Designing a minibinder against an Agrobacterium HEPN domain protein

We begin on a mostly helical surface, where aromatic and aliphatic side chains lie among alanines and scattered charges. It belongs to our target, an Apea-like HEPN domain-containing protein from Agrobacterium, and it is covered by a three-helix minibinder of 65 residues.

The target sequence: MGKVGYDSLEGILRVTALGEKQPDQFTADVLTYHAALELEMDNLLSLQLPRADKLGDGKLGYTHKIAVLNASWRGNPEDGDKLANALVRFNNLRNSVAHSDRPKEIRGHLTKLRAATDALDGDGDGSATPYRLAVRICAFMGDDPSAKAALKFISQVDDLVNFKLPAALEKALFNEPKAET

The starting binder: SMRFFVDRGAEYIQELAQDPENRRLIRALALANVEELRAKERAGTITDDERAELGFYESVAEELA

This is the structural model for those sequences.
């Protein structure tokens, strides 16, 4: 089963090139995930800052939120820096698609976002989809173990079903397997 | 919260699981995670966070049964 869907740049460009003036699904998805990550940053800022409401409703831009989040980061400073870098790379991808950059430039931003996300959580197999990358960034920001497990499971399922990758298949069948093949 | 991405992921998994082979494999993956965490529970090394994760995987395996 080929990976031609909402998060495939090449698939979206094929589908939308002939249509009416509607936003292509890849661009719409990237903008949506970017907005969802901004909301998750707002939630994390409210936990890290005693008076986060003093930042001003709607007055702080995305990159300024990243800076405040990193400056107020509790725990290992390297984790804060890695998170900030991944969020910056997602913002760069969002700006690139919003400006209708050429596919080569957008693919370059995807590559950098992938590397930043791989550095963040160490789970990297080079997954390219913006959804999976946003999920991994979101999981890094959150502290609810069930939600984090759900987000990680989504990536494992995607690997299993769409790529048939040996690691995910081995986990499904061999890491304490039942008598099935 | 993480709810937006969790809800979108749940919809994605249900869509994939309409295919019976995908459903079986996804359930097997959930059960593999269950067995890994139950081994920690039997060994007395499971953390409170991991117990919450175990509950999630058990719920998925039951839902996809």
């Amino acid at each position: 089963m080929g990976k031609v869907g909402y998060d495939s740049l090449e698939g979206i460009l094929r589908v939308t090139a002939l249509g009416e003036k509607q936003p292509d699904q890849f661009t719409a998805d990237v903008l949506t995930y970017h907005a969802a990550l901004e909301l998750e940053m707002d939630n994390l800022l409210s936990l890290q800052l005693p008076r986060a409401d003093k930042l001003g409703d709607g007055k702080l831009g995305y990159t300024h939120k990243i800076a405040v989040l990193n400056a107020s980061w509790r725990g290992n400073p390297e984790d804060g820096d890695k998170l900030a870098n991944a969020l910056v790379r997602f913002n760069n991808l969002r700006n690139s698609v919003a400006h209708s950059d050429r596919p080569k430039e957008i693919r370059g931003h995807l590559t950098k976002l992938r590397a930043a996300t791989d550095a963040l959580d160490g789970d990297g197999d080079g997954s390219a989809t913006p959804y999976r990358l946003a999920v991994r960034i979101c999981a890094f920001m959150g502290d609810d173990p069930s939600a984090k497990a759900a987000l990680k499971f989504i990536s494992q399922v995607d690997d299993l079903v769409n790529f048939k990758l040996p690691a995910a298949l081995e986990k499904a069948l061999f890491n304490e397997p039942k008598a099935e093949t | 919260s993480m709810r937006f991405f969790v809800d979108r992921g749940a919809e994605y998994i249900q869509e994939l699981a309409q295919d019976p082979e995908n459903r079986r494999l996804i359930r097997a993956l959930a059960l593999a995670n269950v067995e890994e965490l139950r081994a920690k529970e039997r060994a007395g090394t499971i953390t409170d966070d991991e117990r919450a994760e175990l509950g999630f995987y058990e719920s998925v395996a039951e839902e996809l049964a």

Every structure and binding outcome here is computed rather than measured. We compare each mutant with the template, meaning the best design so far.

1. Predicted affinity after F4E+R42L stands far below the template's. Binder Phe4, in the first helix, rests against target Thr32, Tyr33 and Ala36, whereas glutamate finds no lasting partner. Binder position 42 has no stable contact either way, so the missing ring is the likelier cause.

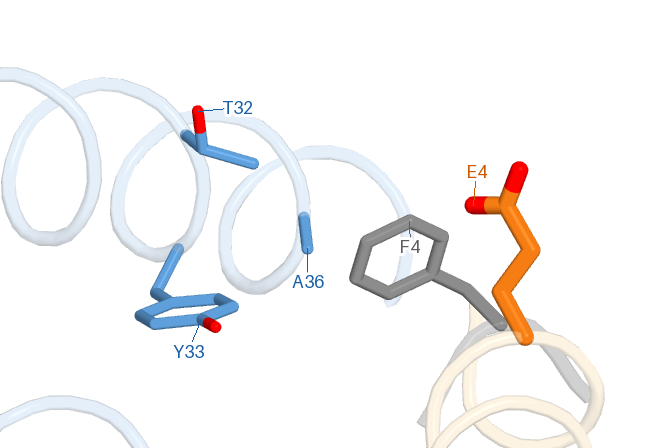
F4E beside target Thr32, Tyr33 and Ala36, with the old side chain gray, the new one orange and target residues blue. Dashes in these pictures mark polar contacts in a single prediction; the text follows the consensus of the predictions, so the two can differ.

2. The M2L+L25R mutant is predicted to leave the binder less able to bind. From its loop, binder Met2 reaches target Cys138, Gly142, Asp144, Ala147, Lys148 and Leu151; the shorter, branched leucine gives up Gly142, Asp144 and Lys148. Binder Arg25 still meets target Leu160 and adds a hydrogen bond to its backbone, though either substitution could be responsible.

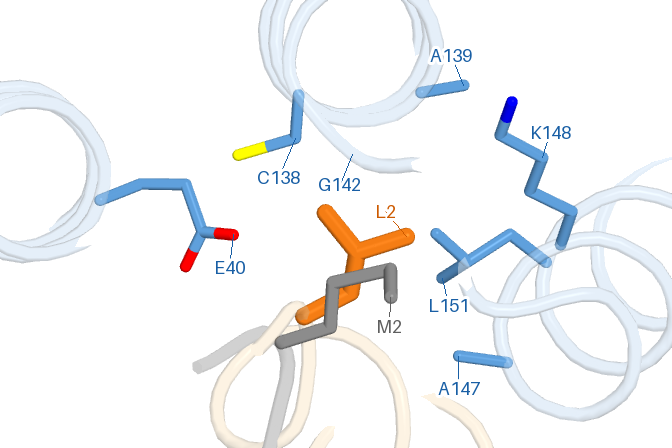
M2L among target Cys138, Gly142, Ala147, Lys148 and Leu151.

3. As a variant of the template, R8E+I26M is a stronger predicted binder. Binder position 8 trades a salt bridge with target Asp29 and contact with Tyr33 for a backbone hydrogen bond with Lys3, whose positive charge may suit glutamate. In the second helix, binder Met26 keeps target Val157 but leaves Phe153. We cannot divide the credit, and both substitutions enter the template.

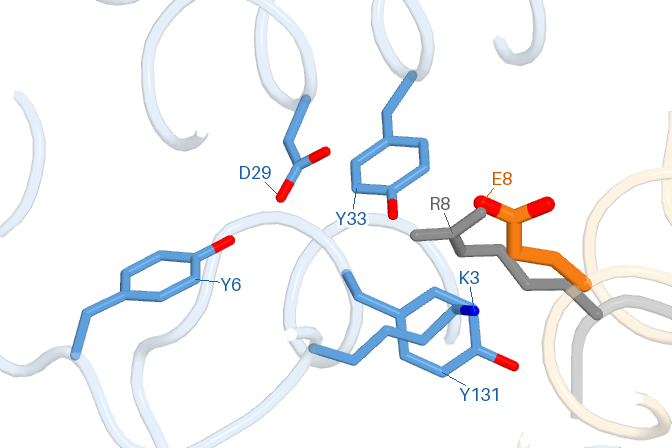
R8E near target Lys3, Asp29, Tyr33 and Tyr131.

4. S1A+Y12H is a large predicted loss for binding. Binder Tyr12 lies against target Val4 and hydrogen-bonds to Asp158; the shorter histidine loses both and touches target Met1 instead. Binder Ala1 settles against target Ala36, Leu39 and Glu40, apparently without making up the difference.

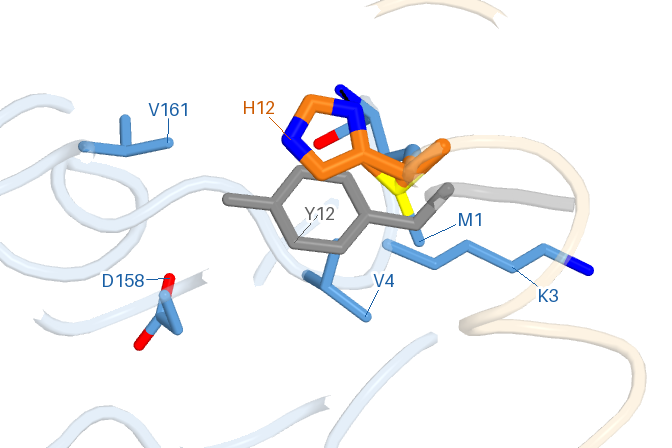
Y12H with target Met1, Val4 and Asp158.

5. Computed affinity after F4H+D49V falls far below the template's. Histidine puts a more polar ring where binder Phe4 meets target Tyr33, and valine replaces binder Asp49 beside target Pro145. The mutant cannot be placed reliably, so we have no new contacts to explain the drop.

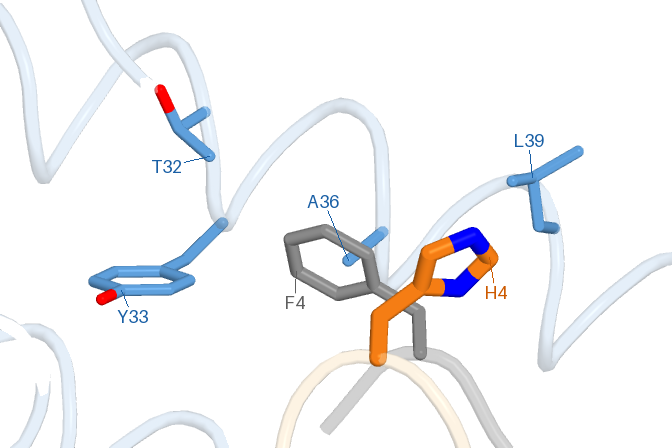
F4H with target Thr32, Tyr33 and Ala36.

6. We expect E8D+Y57F to leave the binder less able to hold the target. Binder Asp8 forms a salt bridge with target Lys3 but loses Tyr131, perhaps because it is one carbon shorter than glutamate. Binder Phe57 keeps target Ala149 and Phe153, which points tentatively to position 8.

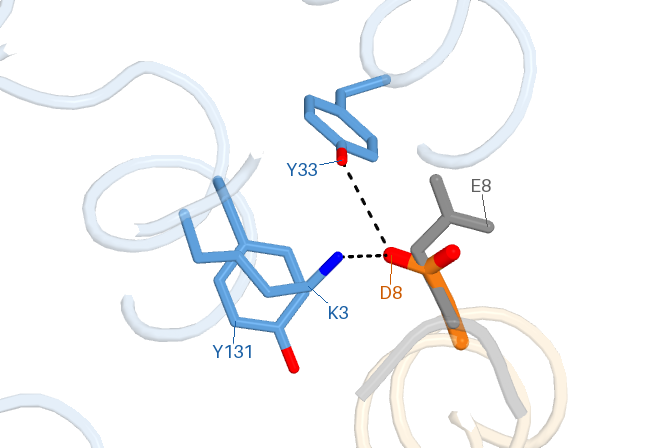
E8D near target Lys3, Tyr33 and Tyr131.

7. Compared with the template, M2Y+E53D is modelled as a much weaker binder. Binder Tyr2 picks up target Ala139 but loses Gly142 and Lys148; a rigid ring may follow this surface less well than flexible methionine. In the third helix, binder Asp53 keeps target Ala149, but both it and binder Asp49 come away from target Pro145.

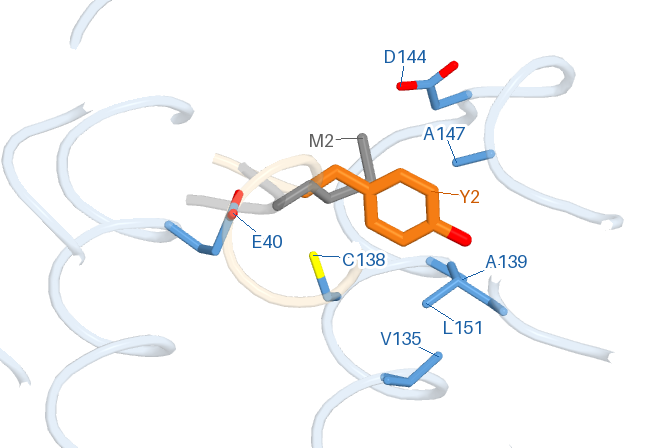
M2Y among target Cys138, Ala139, Asp144, Ala147 and Leu151.

8. Y12H+L25V is a large computed loss for binding. This time binder His12 keeps the hydrogen bond to target Asp158, but lacks tyrosine's packing against that residue and Val4. Binder Val25 touches target Leu160 and Phe174. With both histidine mutants faring badly, the hydrogen bond alone seems insufficient.

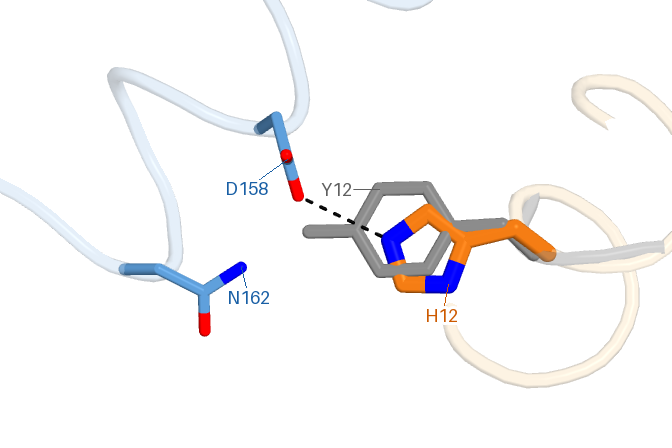
Y12H near target Asp158 and Asn162, with the old binder laid onto the new pose.

9. Predicted affinity after A10M+L64F stands above the template's. Binder Ala10 only grazes target Ile154, while the longer methionine makes a real hydrophobic contact. Binder Phe64 has no persistent partner, so Met10 is the likelier contributor, though it is not tested alone. The gain comes despite a lost hydrogen bond from binder Asn33 to target Gln156, and we carry both substitutions forward.

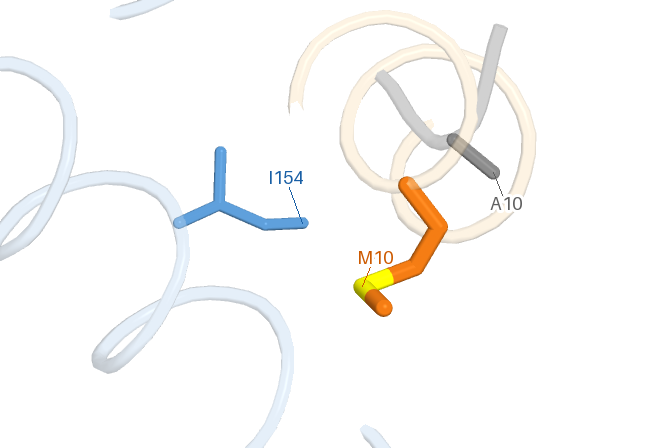
A10M beside target Ile154.

10. The N33F+A52S mutant is expected to be less able to bind. Binder Phe33 finds target Lys152 and Ala168, and binder Ser52 preserves alanine's contact with target Pro145 and backbone hydrogen bond to Ser146. These contacts do not explain the decline.

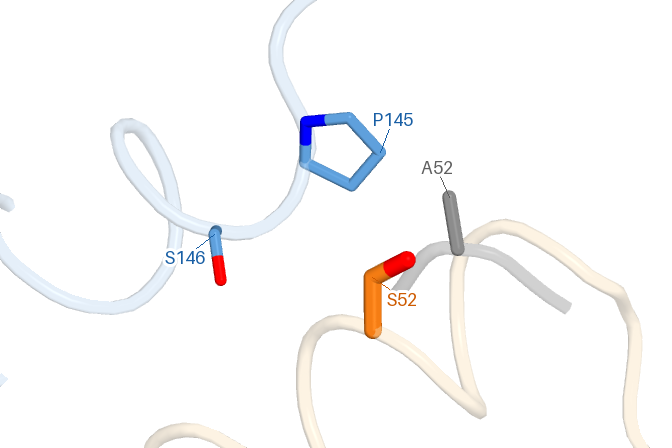
A52S beside target Pro145 and Ser146.

11. As a variant of the template, V6T+M26K is a far weaker predicted binder. Binder Val6 fits against target Ala147, Ala150 and Leu151; threonine, similar in shape but polar, keeps only Leu151. Binder Lys26 still touches target Val157 but brings a charge. Both put polar groups near nonpolar surface, where shedding water is probably costly.

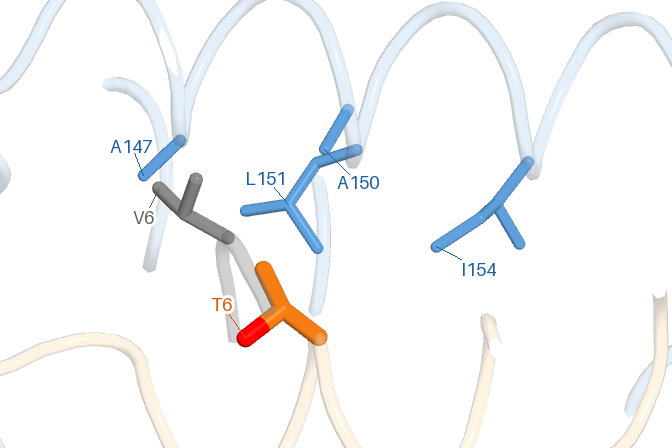
V6T facing target Ala147, Ala150 and Leu151.

12. M10L+L25M is a predicted loss for binding. Binder Leu10 retains target Ile154, while binder Met25 keeps target Leu160 but lets go of Phe174. That lost contact may matter, though we cannot exclude a poorer fit at position 10.

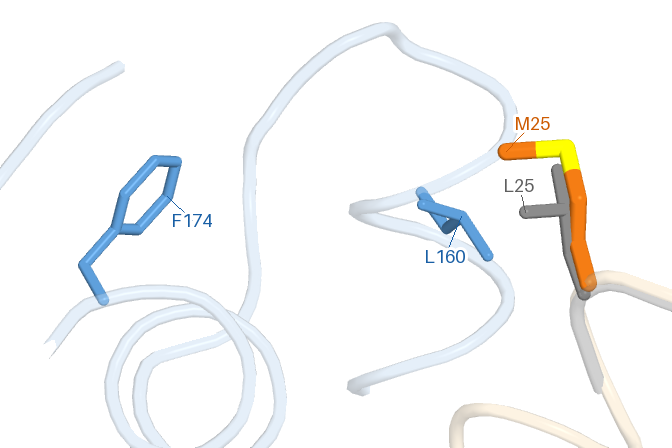
L25M with target Leu160 and Phe174.

13. Modelled affinity after S1W+G9M lies far below the template's. Binder Ser1 brushes target Glu40 and Asn43, and binder Gly9 sits close to target Val4, Tyr131 and Ile154. There may be no room for a side chain at position 9, but without a trustworthy pose that remains a guess.

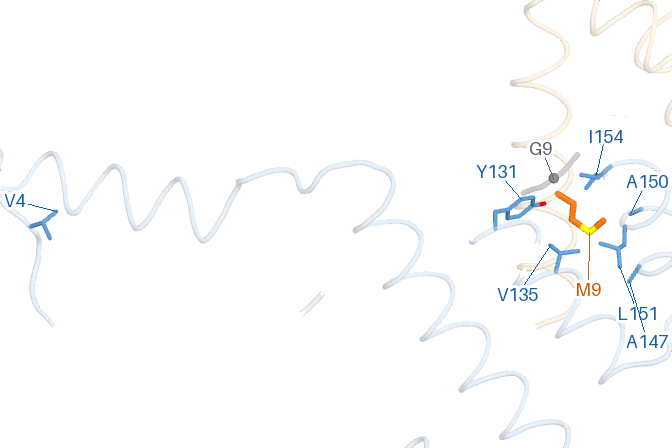
G9M among target Val4, Tyr131, Val135 and Ile154.

14. F5R+F56L is predicted to leave the binder far less able to bind. Binder Phe5 nestles among target Tyr33, Ala36, Leu37, Tyr131, Ala134, Val135 and Cys138. Arginine abandons this hydrophobic pocket for target Leu151, and the whole binder shifts. Binder Leu56 keeps target Ala149, Ala150 and Phe153, so the charge at position 5 is our main suspect.

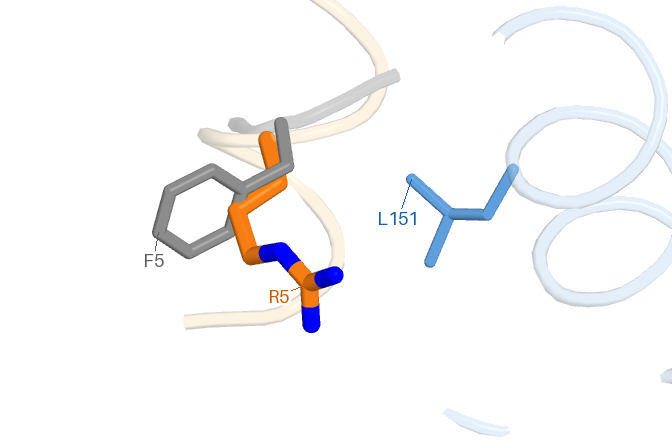
F5R near target Leu151, with the old binder laid onto the new pose.

15. Set against the template, M2L+E8R is computed to be a much weaker binder. Binder Leu2 again loses target Gly142, Asp144 and Lys148, though it gains Ala139. Binder Arg8 recovers its salt bridge with target Asp29, but forfeits the Tyr33 hydrogen bond and Tyr131 packing that glutamate makes in this template. Both substitutions plausibly contribute.

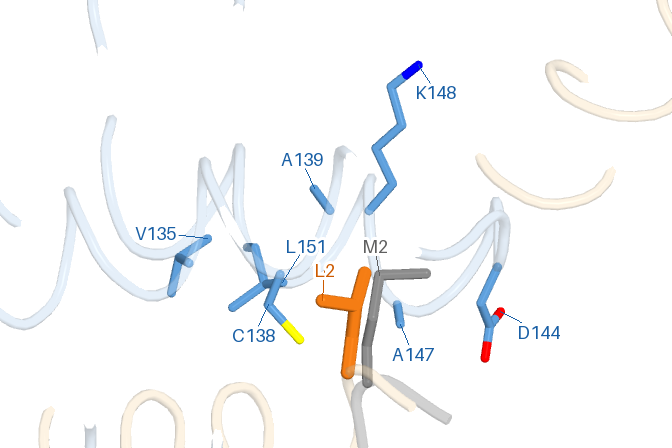
M2L among target Cys138, Ala139, Asp144, Lys148 and Leu151.

16. M2W+G9V is a heavy predicted loss for binding. Tryptophan adds bulk where binder Met2 meets target Cys138 and Leu151, and valine branches out from binder position 9 near target Tyr131. Crowding is plausible at either site, but no dependable pose emerges to show it.

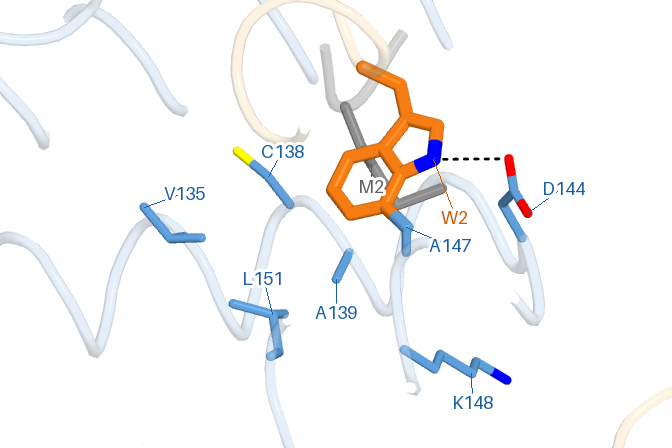
M2W with target Cys138, Asp144, Ala147 and Leu151.

17. Expected affinity after Y12A+G55A stands far below the template's. Trimming binder Tyr12 removes its contacts with target Gly2, Val4 and Asp158, hydrogen bond included. Binder position 55 has no regular partner before or after, so the missing tyrosine is the likelier explanation.

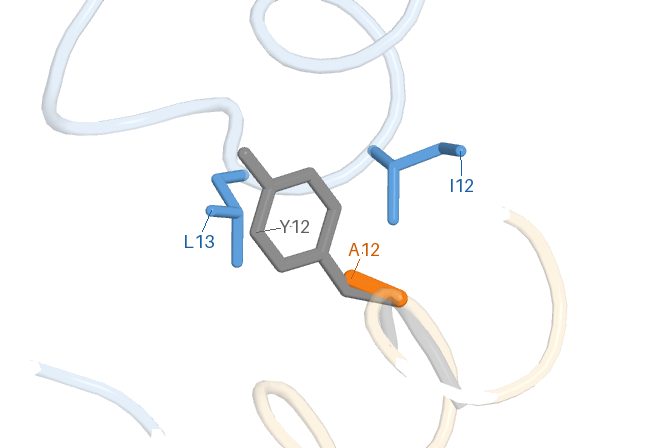
Y12A with target Ile12 and Leu13, the old binder laid onto the new pose.

Our best design is therefore mutant 9, carrying R8E+A10M+I26M+L64F relative to the start. It is predicted to bind far better than the starting binder, and its interface is modelled with confidence.

Its sequence: SMRFFVDEGMEYIQELAQDPENRRLMRALALANVEELRAKERAGTITDDERAELGFYESVAEEFA

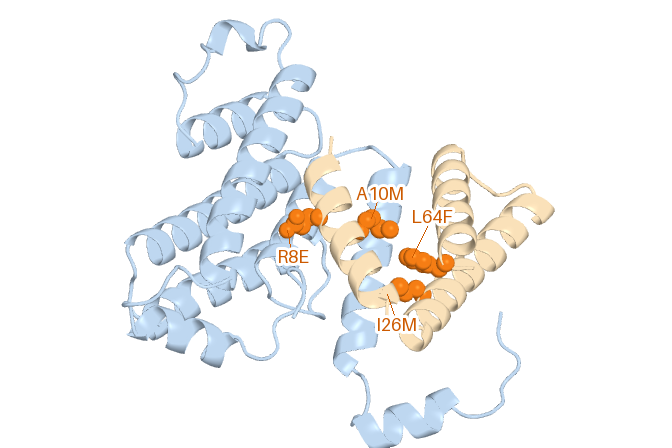
The whole final complex, with the target pale blue, the binder pale orange and side chains that differ from the start as orange spheres.

So what does this target want? Because the substitutions come in pairs, each preference is an inference. The predictions favor a largely hydrophobic face on the binder's opening loop and first helix: flexible Met2, aromatic Phe4 and Phe5, nonpolar Val6, tiny Gly9, and Met10 reaching target Ile154. They also favor polar residues that pack as well as hydrogen-bond, with binder Glu8 by target Tyr33 and Tyr131, and binder Tyr12 by target Val4 and Asp158.

The other helices supply hydrophobic support in the model: binder Leu25 and Met26 cover target Leu160 and Val157, while binder Leu29, Phe56, Tyr57 and Val60 surround target Phe153. The predictions discourage polar or charged side chains at binder positions 4 to 6, branching or rings at 2, bulk at 9 and smaller residues at 12. They also discourage trading snug packing at position 8 for a salt bridge.